Interviewer: A tryptophan stands out at this site, on a target strand beside the starting binder's own tryptophan. The target is a D-lyxose/D-mannose family sugar isomerase from Yersinia pestis, and the design is a 70-residue minibinder.

The target sequence is: MKRSEVNQILKQTGHFFARHHIQLPPFARFTPQRWQQLDPKAWQELFDLKLGWDITAFGGNHFFTQGLTLFTLRNGSVSGTPYPKCYAEKIMHVREGQVTPMHFHWRKQEDIINRGGGNLIVELWNSDAFEQTEKSDVTVTLDGCRQTHAAGSQLRLSPGERIC

The starting binder is: GRRDYWIQLRSTPADDGSSGEAIVVERSSGGDEDSPIPLEHVEVEDDEAYLEAVAAGADDDEFDALRPRR

Computed backbone of the complex, before any changes:
Amino acid sequence: MKRSEVNQILKQTGHFFARHHIQLPPFARFTPQRWQQLDPKAWQELFDLKLGWDITAFGGNHFFTQGLTLFTLRNGSVSGTPYPKCYAEKIMHVREGQVTPMHFHWRKQEDIINRGGGNLIVELWNSDAFEQTEKSDVTVTLDGCRQTHAAGSQLRLSPGERIC
Amino acid sequence: GRRDYWIQLRSTPADDGSSGEAIVVERSSGGDEDSPIPLEHVEVEDDEAYLEAVAAGADDDEFDALRPRR
């Protein structure tokens, strides 16, 4: 993927967030010149925890079919060093026709919140002891309502809904 | 509580047809450094001079590898 393509993708996401009134911290708009003028020690946590813009094709080469654009506002350190905060917050741009492919989370507690635009389809599976999908029903909380769904069923979140 | 699970995400058009893309917020208790899916980390370089040079025929760098900034 070319650098110019990455820059265009991130600008598109920035415009999309702005249209939906999502405000990002000022460092989301820092230019390379501004970064060169900053004290790197004062900003070390941002680089160590990889805050800011991120883009992935999940190891593929077809970003618009399988990929994700995100902005990490805050990150936690599970290892506990050197940053004691233990939680993360990310804002993601999920494009129409773009899949965030099935992936594993180890010992994770998270909320996934649709904040605007289209509907989000979430598919969930419990994991067995060997990190394989399991056929048992999945129990979640949708906006404070406990629900049980078949493994891999499609859970639809409209804007404003969240799942835990 | 914390749990082991598999997840897949995608977006569909809004009920009124106005948008097919979604803004999604994820809040979680740690753990992203151990994700099984590699993430490419890309810092935005909002450099209009670079984009103008590429549009004028200058070389456009390959972005296949992460470009760390420290």

How do they fit together?

Designer: All the structures and outcomes we discuss are computed, and none is measured. The binder's two strands pair with target strands through backbone hydrogen bonds, while its tail lies near the target's N-terminus. Each candidate makes one swap in the parent sequence, meaning the best design so far, and is compared with it.

Interviewer: What does E40→Y do in the binder's long loop?

Designer: It is predicted to be neutral. E40 has no lasting partner, whereas the tyrosine pairs its backbone with target I55, and binder H41 and V42 bond to target W53. The extra contacts bring no clear advantage, so the parent sequence stays.

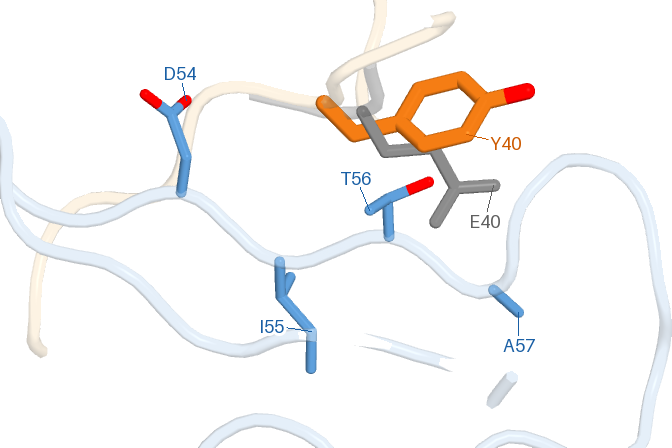
E40→Y near target D54, I55 and T56, with the old side chain gray, the new one orange and target residues blue. Dashes in these pictures mark polar contacts in a single prediction; the text follows the consensus of the predictions, so the two can differ.

Interviewer: And R10→A, in the first strand?

Designer: Predicted affinity holds steady. Alanine gives up a salt bridge to target E123, a hydrogen bond to Q154 and packing against V99 and I121. Backbone pairing with I121 survives, which suggests that the main chain matters more here than the side chain.

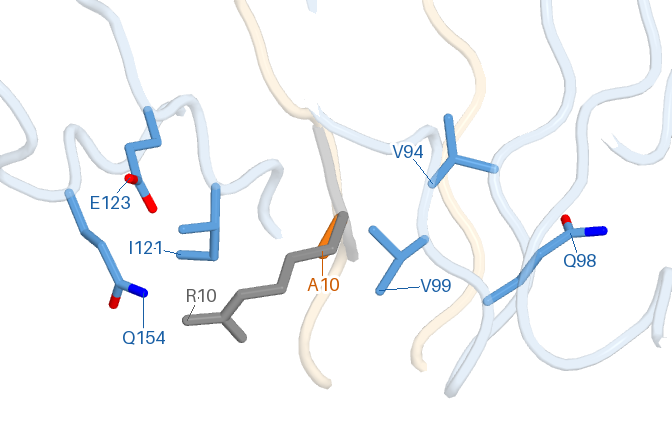
R10→A beside target V99, I121, E123 and Q154.

Interviewer: How does L39→H fare in the long loop?

Designer: The calculation has no real preference. Leucine only grazes target D54, while histidine rests against T56, and the neighboring binder backbone pairs with target I55 and W53. As with E40→Y, attaching this stretch more closely makes little difference.

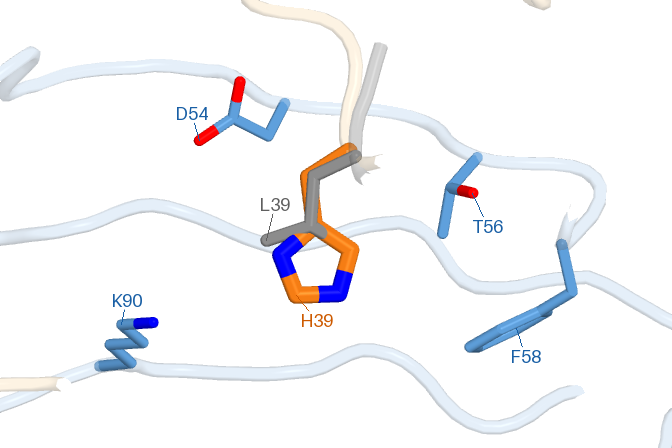
L39→H with target D54, T56 and F58.

Interviewer: What about I23→F, in the second strand?

Designer: That candidate is a comparable predicted binder. Both side chains sit among target F16, F17 and I22, and the ring trades packing against H20 and G116 for I91. Backbone bonds to R115 and G116 persist, so this greasy patch appears to accept either shape.

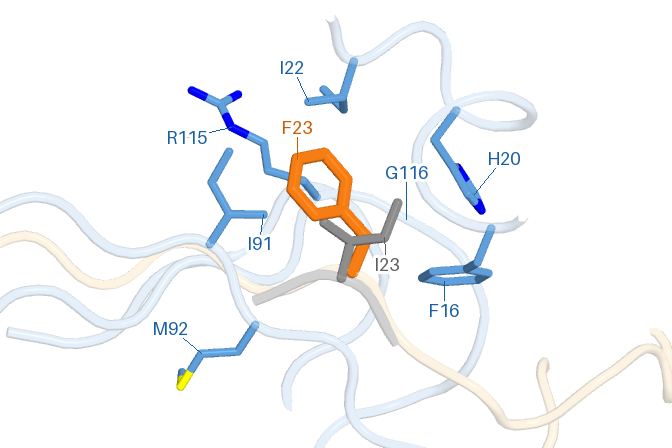
I23→F among target F16, H20, I22 and I91.

Interviewer: What comes of L9→R in the first strand?

Designer: Predicted affinity hardly moves. Arginine keeps leucine's backbone pairing with target T100 and its contact with L120, exchanging V122 for I112. The hydrocarbon stem of arginine may be standing in for leucine.

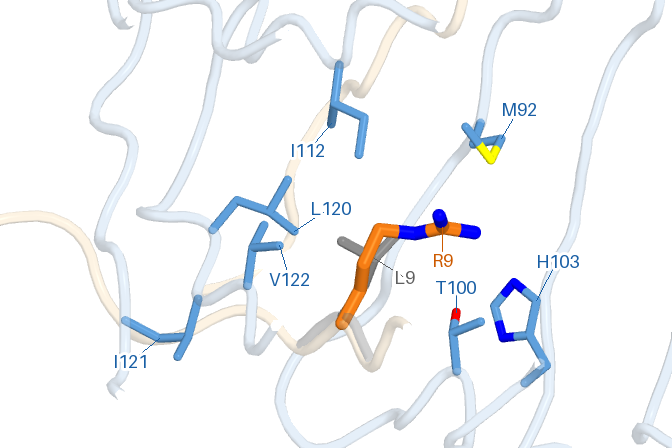
L9→R beside target T100, I112, L120 and V122.

Interviewer: Along the same strand, what about S11→D?

Designer: It is neutral in the prediction. Serine lies against target V94, whereas aspartate meets E96 and hydrogen bonds to the G97 backbone. The binder also shifts its position, so the local chemistry is hard to judge alone.

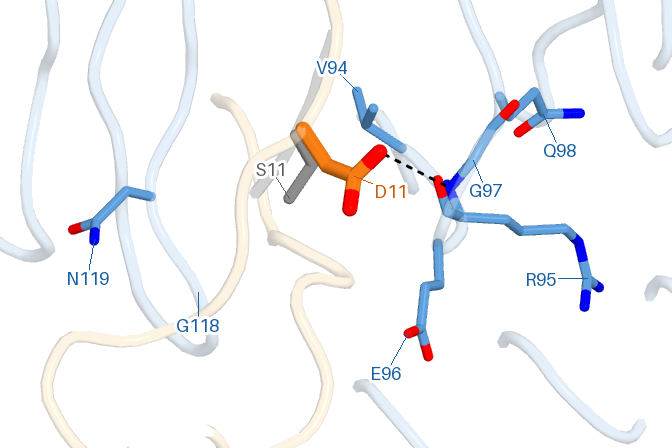
S11→D near target V94, E96 and G97.

Interviewer: And S11→Q?

Designer: The calculation rates it level with the parent sequence. Glutamine likewise leaves target V94 for E96 and the G97 backbone. Since serine, aspartate and glutamine fare alike, this position seems tolerant of different polar side chains.

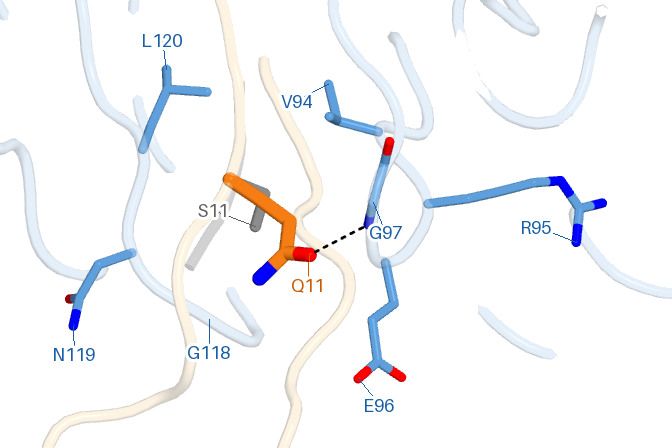
S11→Q near target V94, E96 and G97.

Interviewer: What happens with R69→A, near the tail's tip?

Designer: Predicted affinity is essentially unchanged. Neither residue holds on to the target in this setting, so there is probably little to lose. Contacts appear elsewhere, including binder P38 against target F58, without a clear benefit.

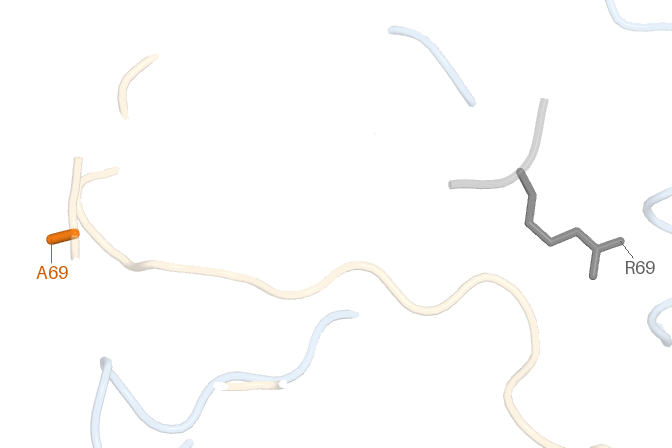
R69→A, with the old binder laid onto the new pose and no target residue close enough to draw.

Interviewer: How about D46→T, in the loop before the binder's helix?

Designer: The swap is predicted to be neutral. Aspartate just brushes target K11, and threonine is similarly peripheral to N7 and K11, so the charge appears to contribute little. The parent sequence is still the starting design.

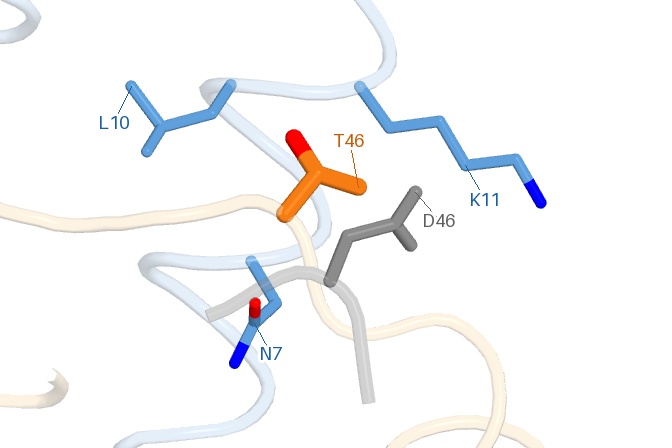
D46→T beside target N7, L10 and K11.

Interviewer: What does G20→S do, just before the second strand?

Designer: Predicted affinity rises, and S20 enters the parent sequence. Glycine pairs its backbone with target E96, whereas serine nestles against that residue. Elsewhere, binder E26 gains target I112 but loses its salt bridge to K108, and binder E33 reaches target S77. Serine is less flexible than glycine and may steady the loop, though the contacts alone don't settle the cause.

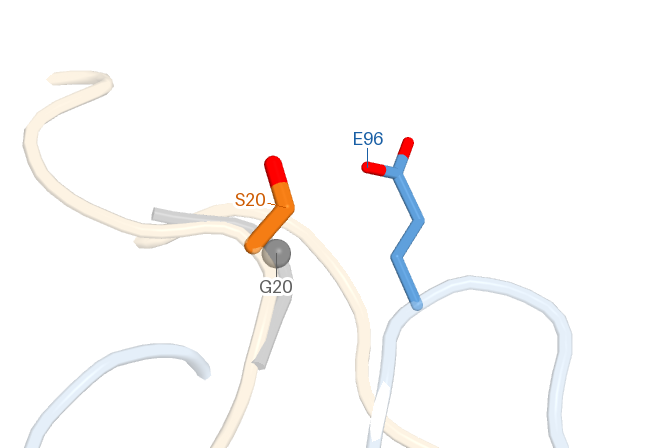
G20→S next to target E96.

Interviewer: And D34→S, in the long loop?

Designer: It gives a poorer predicted binder, so D34 stays. Neither side chain has a consistent target partner, leaving no local explanation. The binder does shift, separating its W6 from target W125 and breaking the salt bridge from its E21 to target R19. The cost may therefore be indirect.

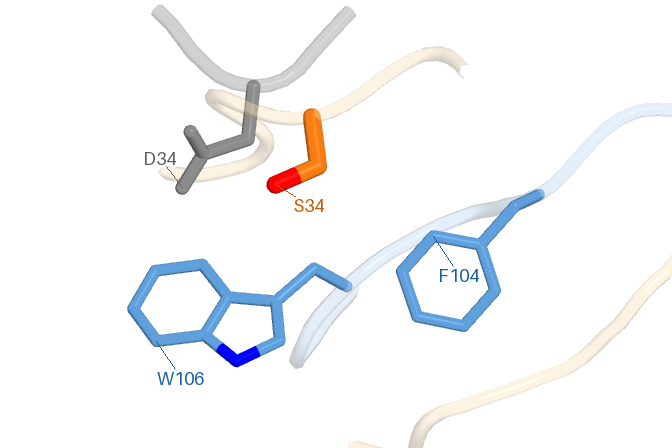
D34→S near target F104 and W106, with the old binder laid onto the new pose.

Interviewer: What follows from D4→R, just ahead of the first strand?

Designer: Predicted affinity stays about level. Aspartate touches target H103, H105 and W106 and bonds to the W106 backbone, while arginine lies against F104 and W106 without that bond. Both keep backbone pairing with S127, perhaps explaining why reversing the charge is tolerated.

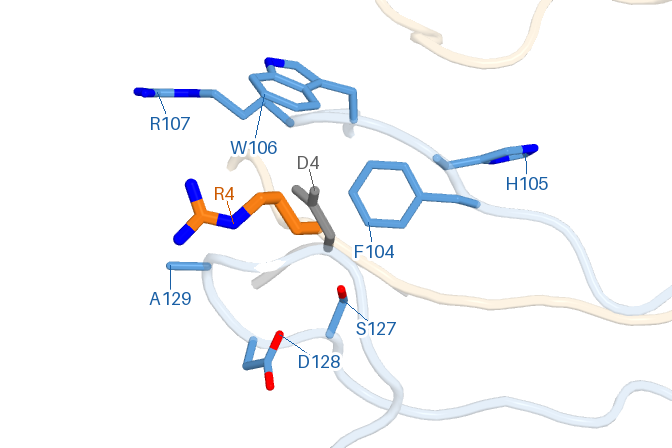
D4→R among target F104, H105, W106 and S127.

Interviewer: What about D60→T, after the helix?

Designer: It is neither favored nor disfavored by the calculation. Aspartate's contact with target T31 disappears, and threonine finds no replacement. Binder D61 takes up T31 instead, which may compensate.

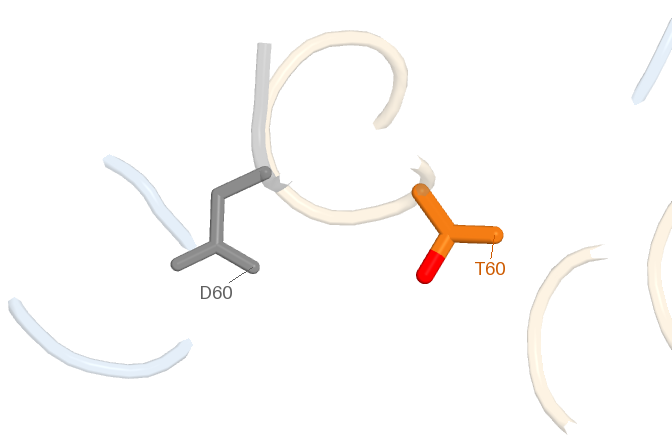
D60→T, with the old binder laid onto the new pose and no target residue near enough to show.

Interviewer: How does D64→I fare in the tail?

Designer: Predicted affinity rises sharply, and I64 joins S20 in the parent sequence. Aspartate forms a salt bridge with target R3 and lies against N7 and L10. Isoleucine gives up the bridge, keeps the backbone hydrogen bond to N7, and settles against L10 and K11 on the target's helix.

A leucine and the stem of a lysine offer a nonpolar surface, which probably suits isoleucine much better than a carboxylate that prefers water. Binder Y50 and V54 also gain contacts with target Q33, so the benefit may extend beyond the swapped residue.

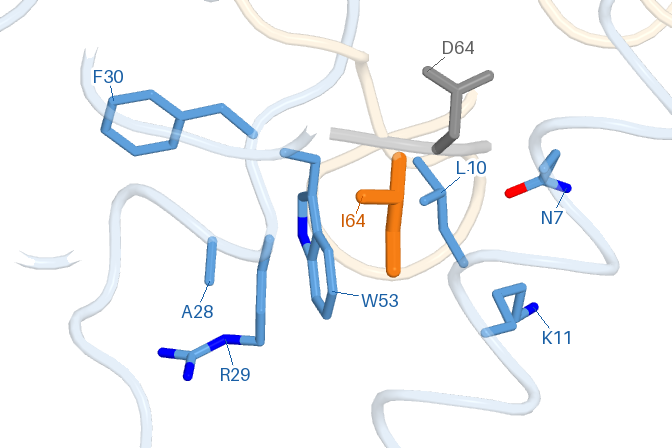
D64→I beside target N7, L10 and K11.

Interviewer: And G31→V, just past the second strand?

Designer: This candidate is about as good a predicted binder as the parent sequence. Valine leans on target G76, S77 and V78, which glycine only skims, but binder E33 loses its hydrogen bond to target S77. Those changes may cancel, and G31 stays.

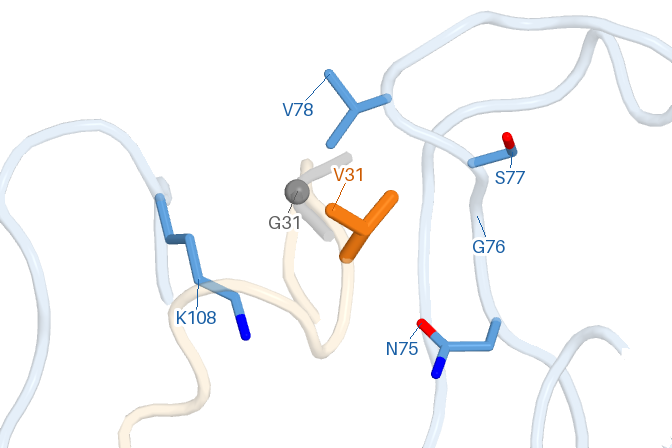
G31→V with target G76, S77 and V78.

Interviewer: What does T12→V do at the end of the first strand?

Designer: It comes out neutral in the calculation. Valine preserves threonine's backbone pairing with target N119 and contact with I121, and adds packing against N119. The two side chains have similar branched shapes, so the hydroxyl looks dispensable, though the swap isn't carried forward.

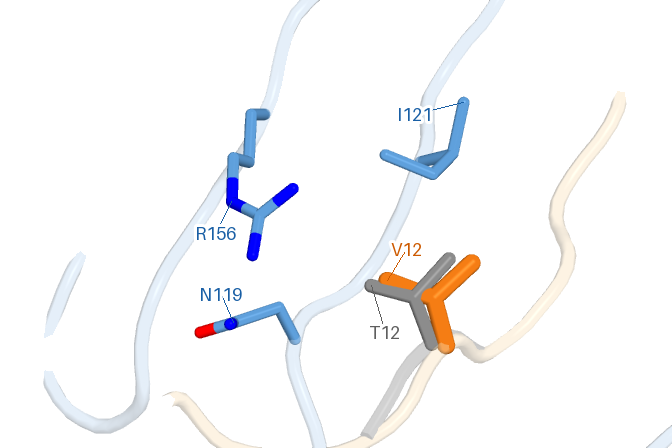
T12→V near target N119, I121 and R156.

Interviewer: How about A65→I in the tail?

Designer: Predicted affinity falls, so A65 is kept. Alanine tucks against target T31, P32 and W35 and pairs its backbone with F30. Isoleucine retains P32 and W35 and reaches N7, but loses T31 and the F30 pairing. Its bulk may hold the main chain away from the target. Farther off, binder E21 also loses its salt bridge to target R19.

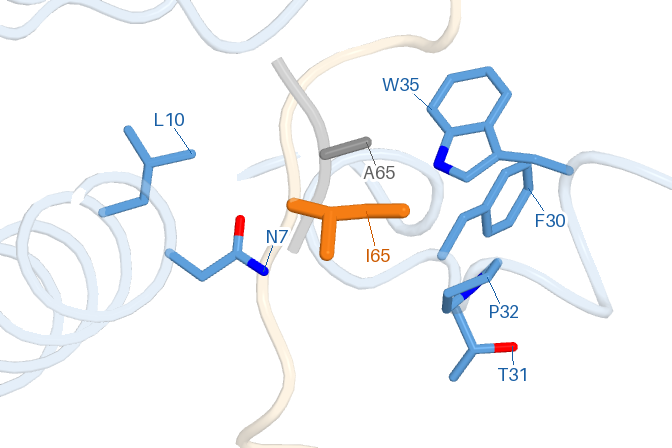
A65→I among target N7, F30, T31, P32 and W35.

Interviewer: Which design is best overall?

Designer: The one carrying G20→S and D64→I, a far better predicted binder than the start, with a confidently modelled interface.

Its sequence is: GRRDYWIQLRSTPADDGSSSEAIVVERSSGGDEDSPIPLEHVEVEDDEAYLEAVAAGADDDEFIALRPRR

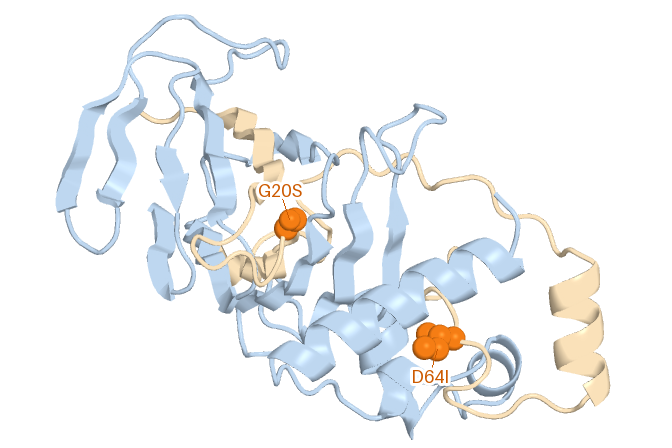
The whole final complex, with the target pale blue, the binder pale orange and the side chains from G20→S and D64→I as orange spheres.

Interviewer: So what does this target want from a binder?

Designer: The predictions favor two strands paired with the target's backbone, plus a tail fitted against its N-terminal helices. On the strands, binder W6 meets target W125, while binder I7, L9, I23 and V24 cover largely nonpolar surfaces. Binder E21 and R27 form salt bridges with target R19 and E89, respectively. Of those binder positions, only 9 and 23 are varied, and both accept another side chain with substantial hydrocarbon surface. Positions 10 to 12 also look permissive.

The clearest preferences lie in the binder's loops. The calculation favors hydrophobic isoleucine at 64 against target L10 and K11, small alanine at 65 where the backbone meets target F30, and serine over glycine at 20 beside target E96. It disfavors the bulkier isoleucine at 65 and, for less clear reasons, serine in place of aspartate at 34. Simply adding contacts at 31, 39 or 40 brings no predicted gain.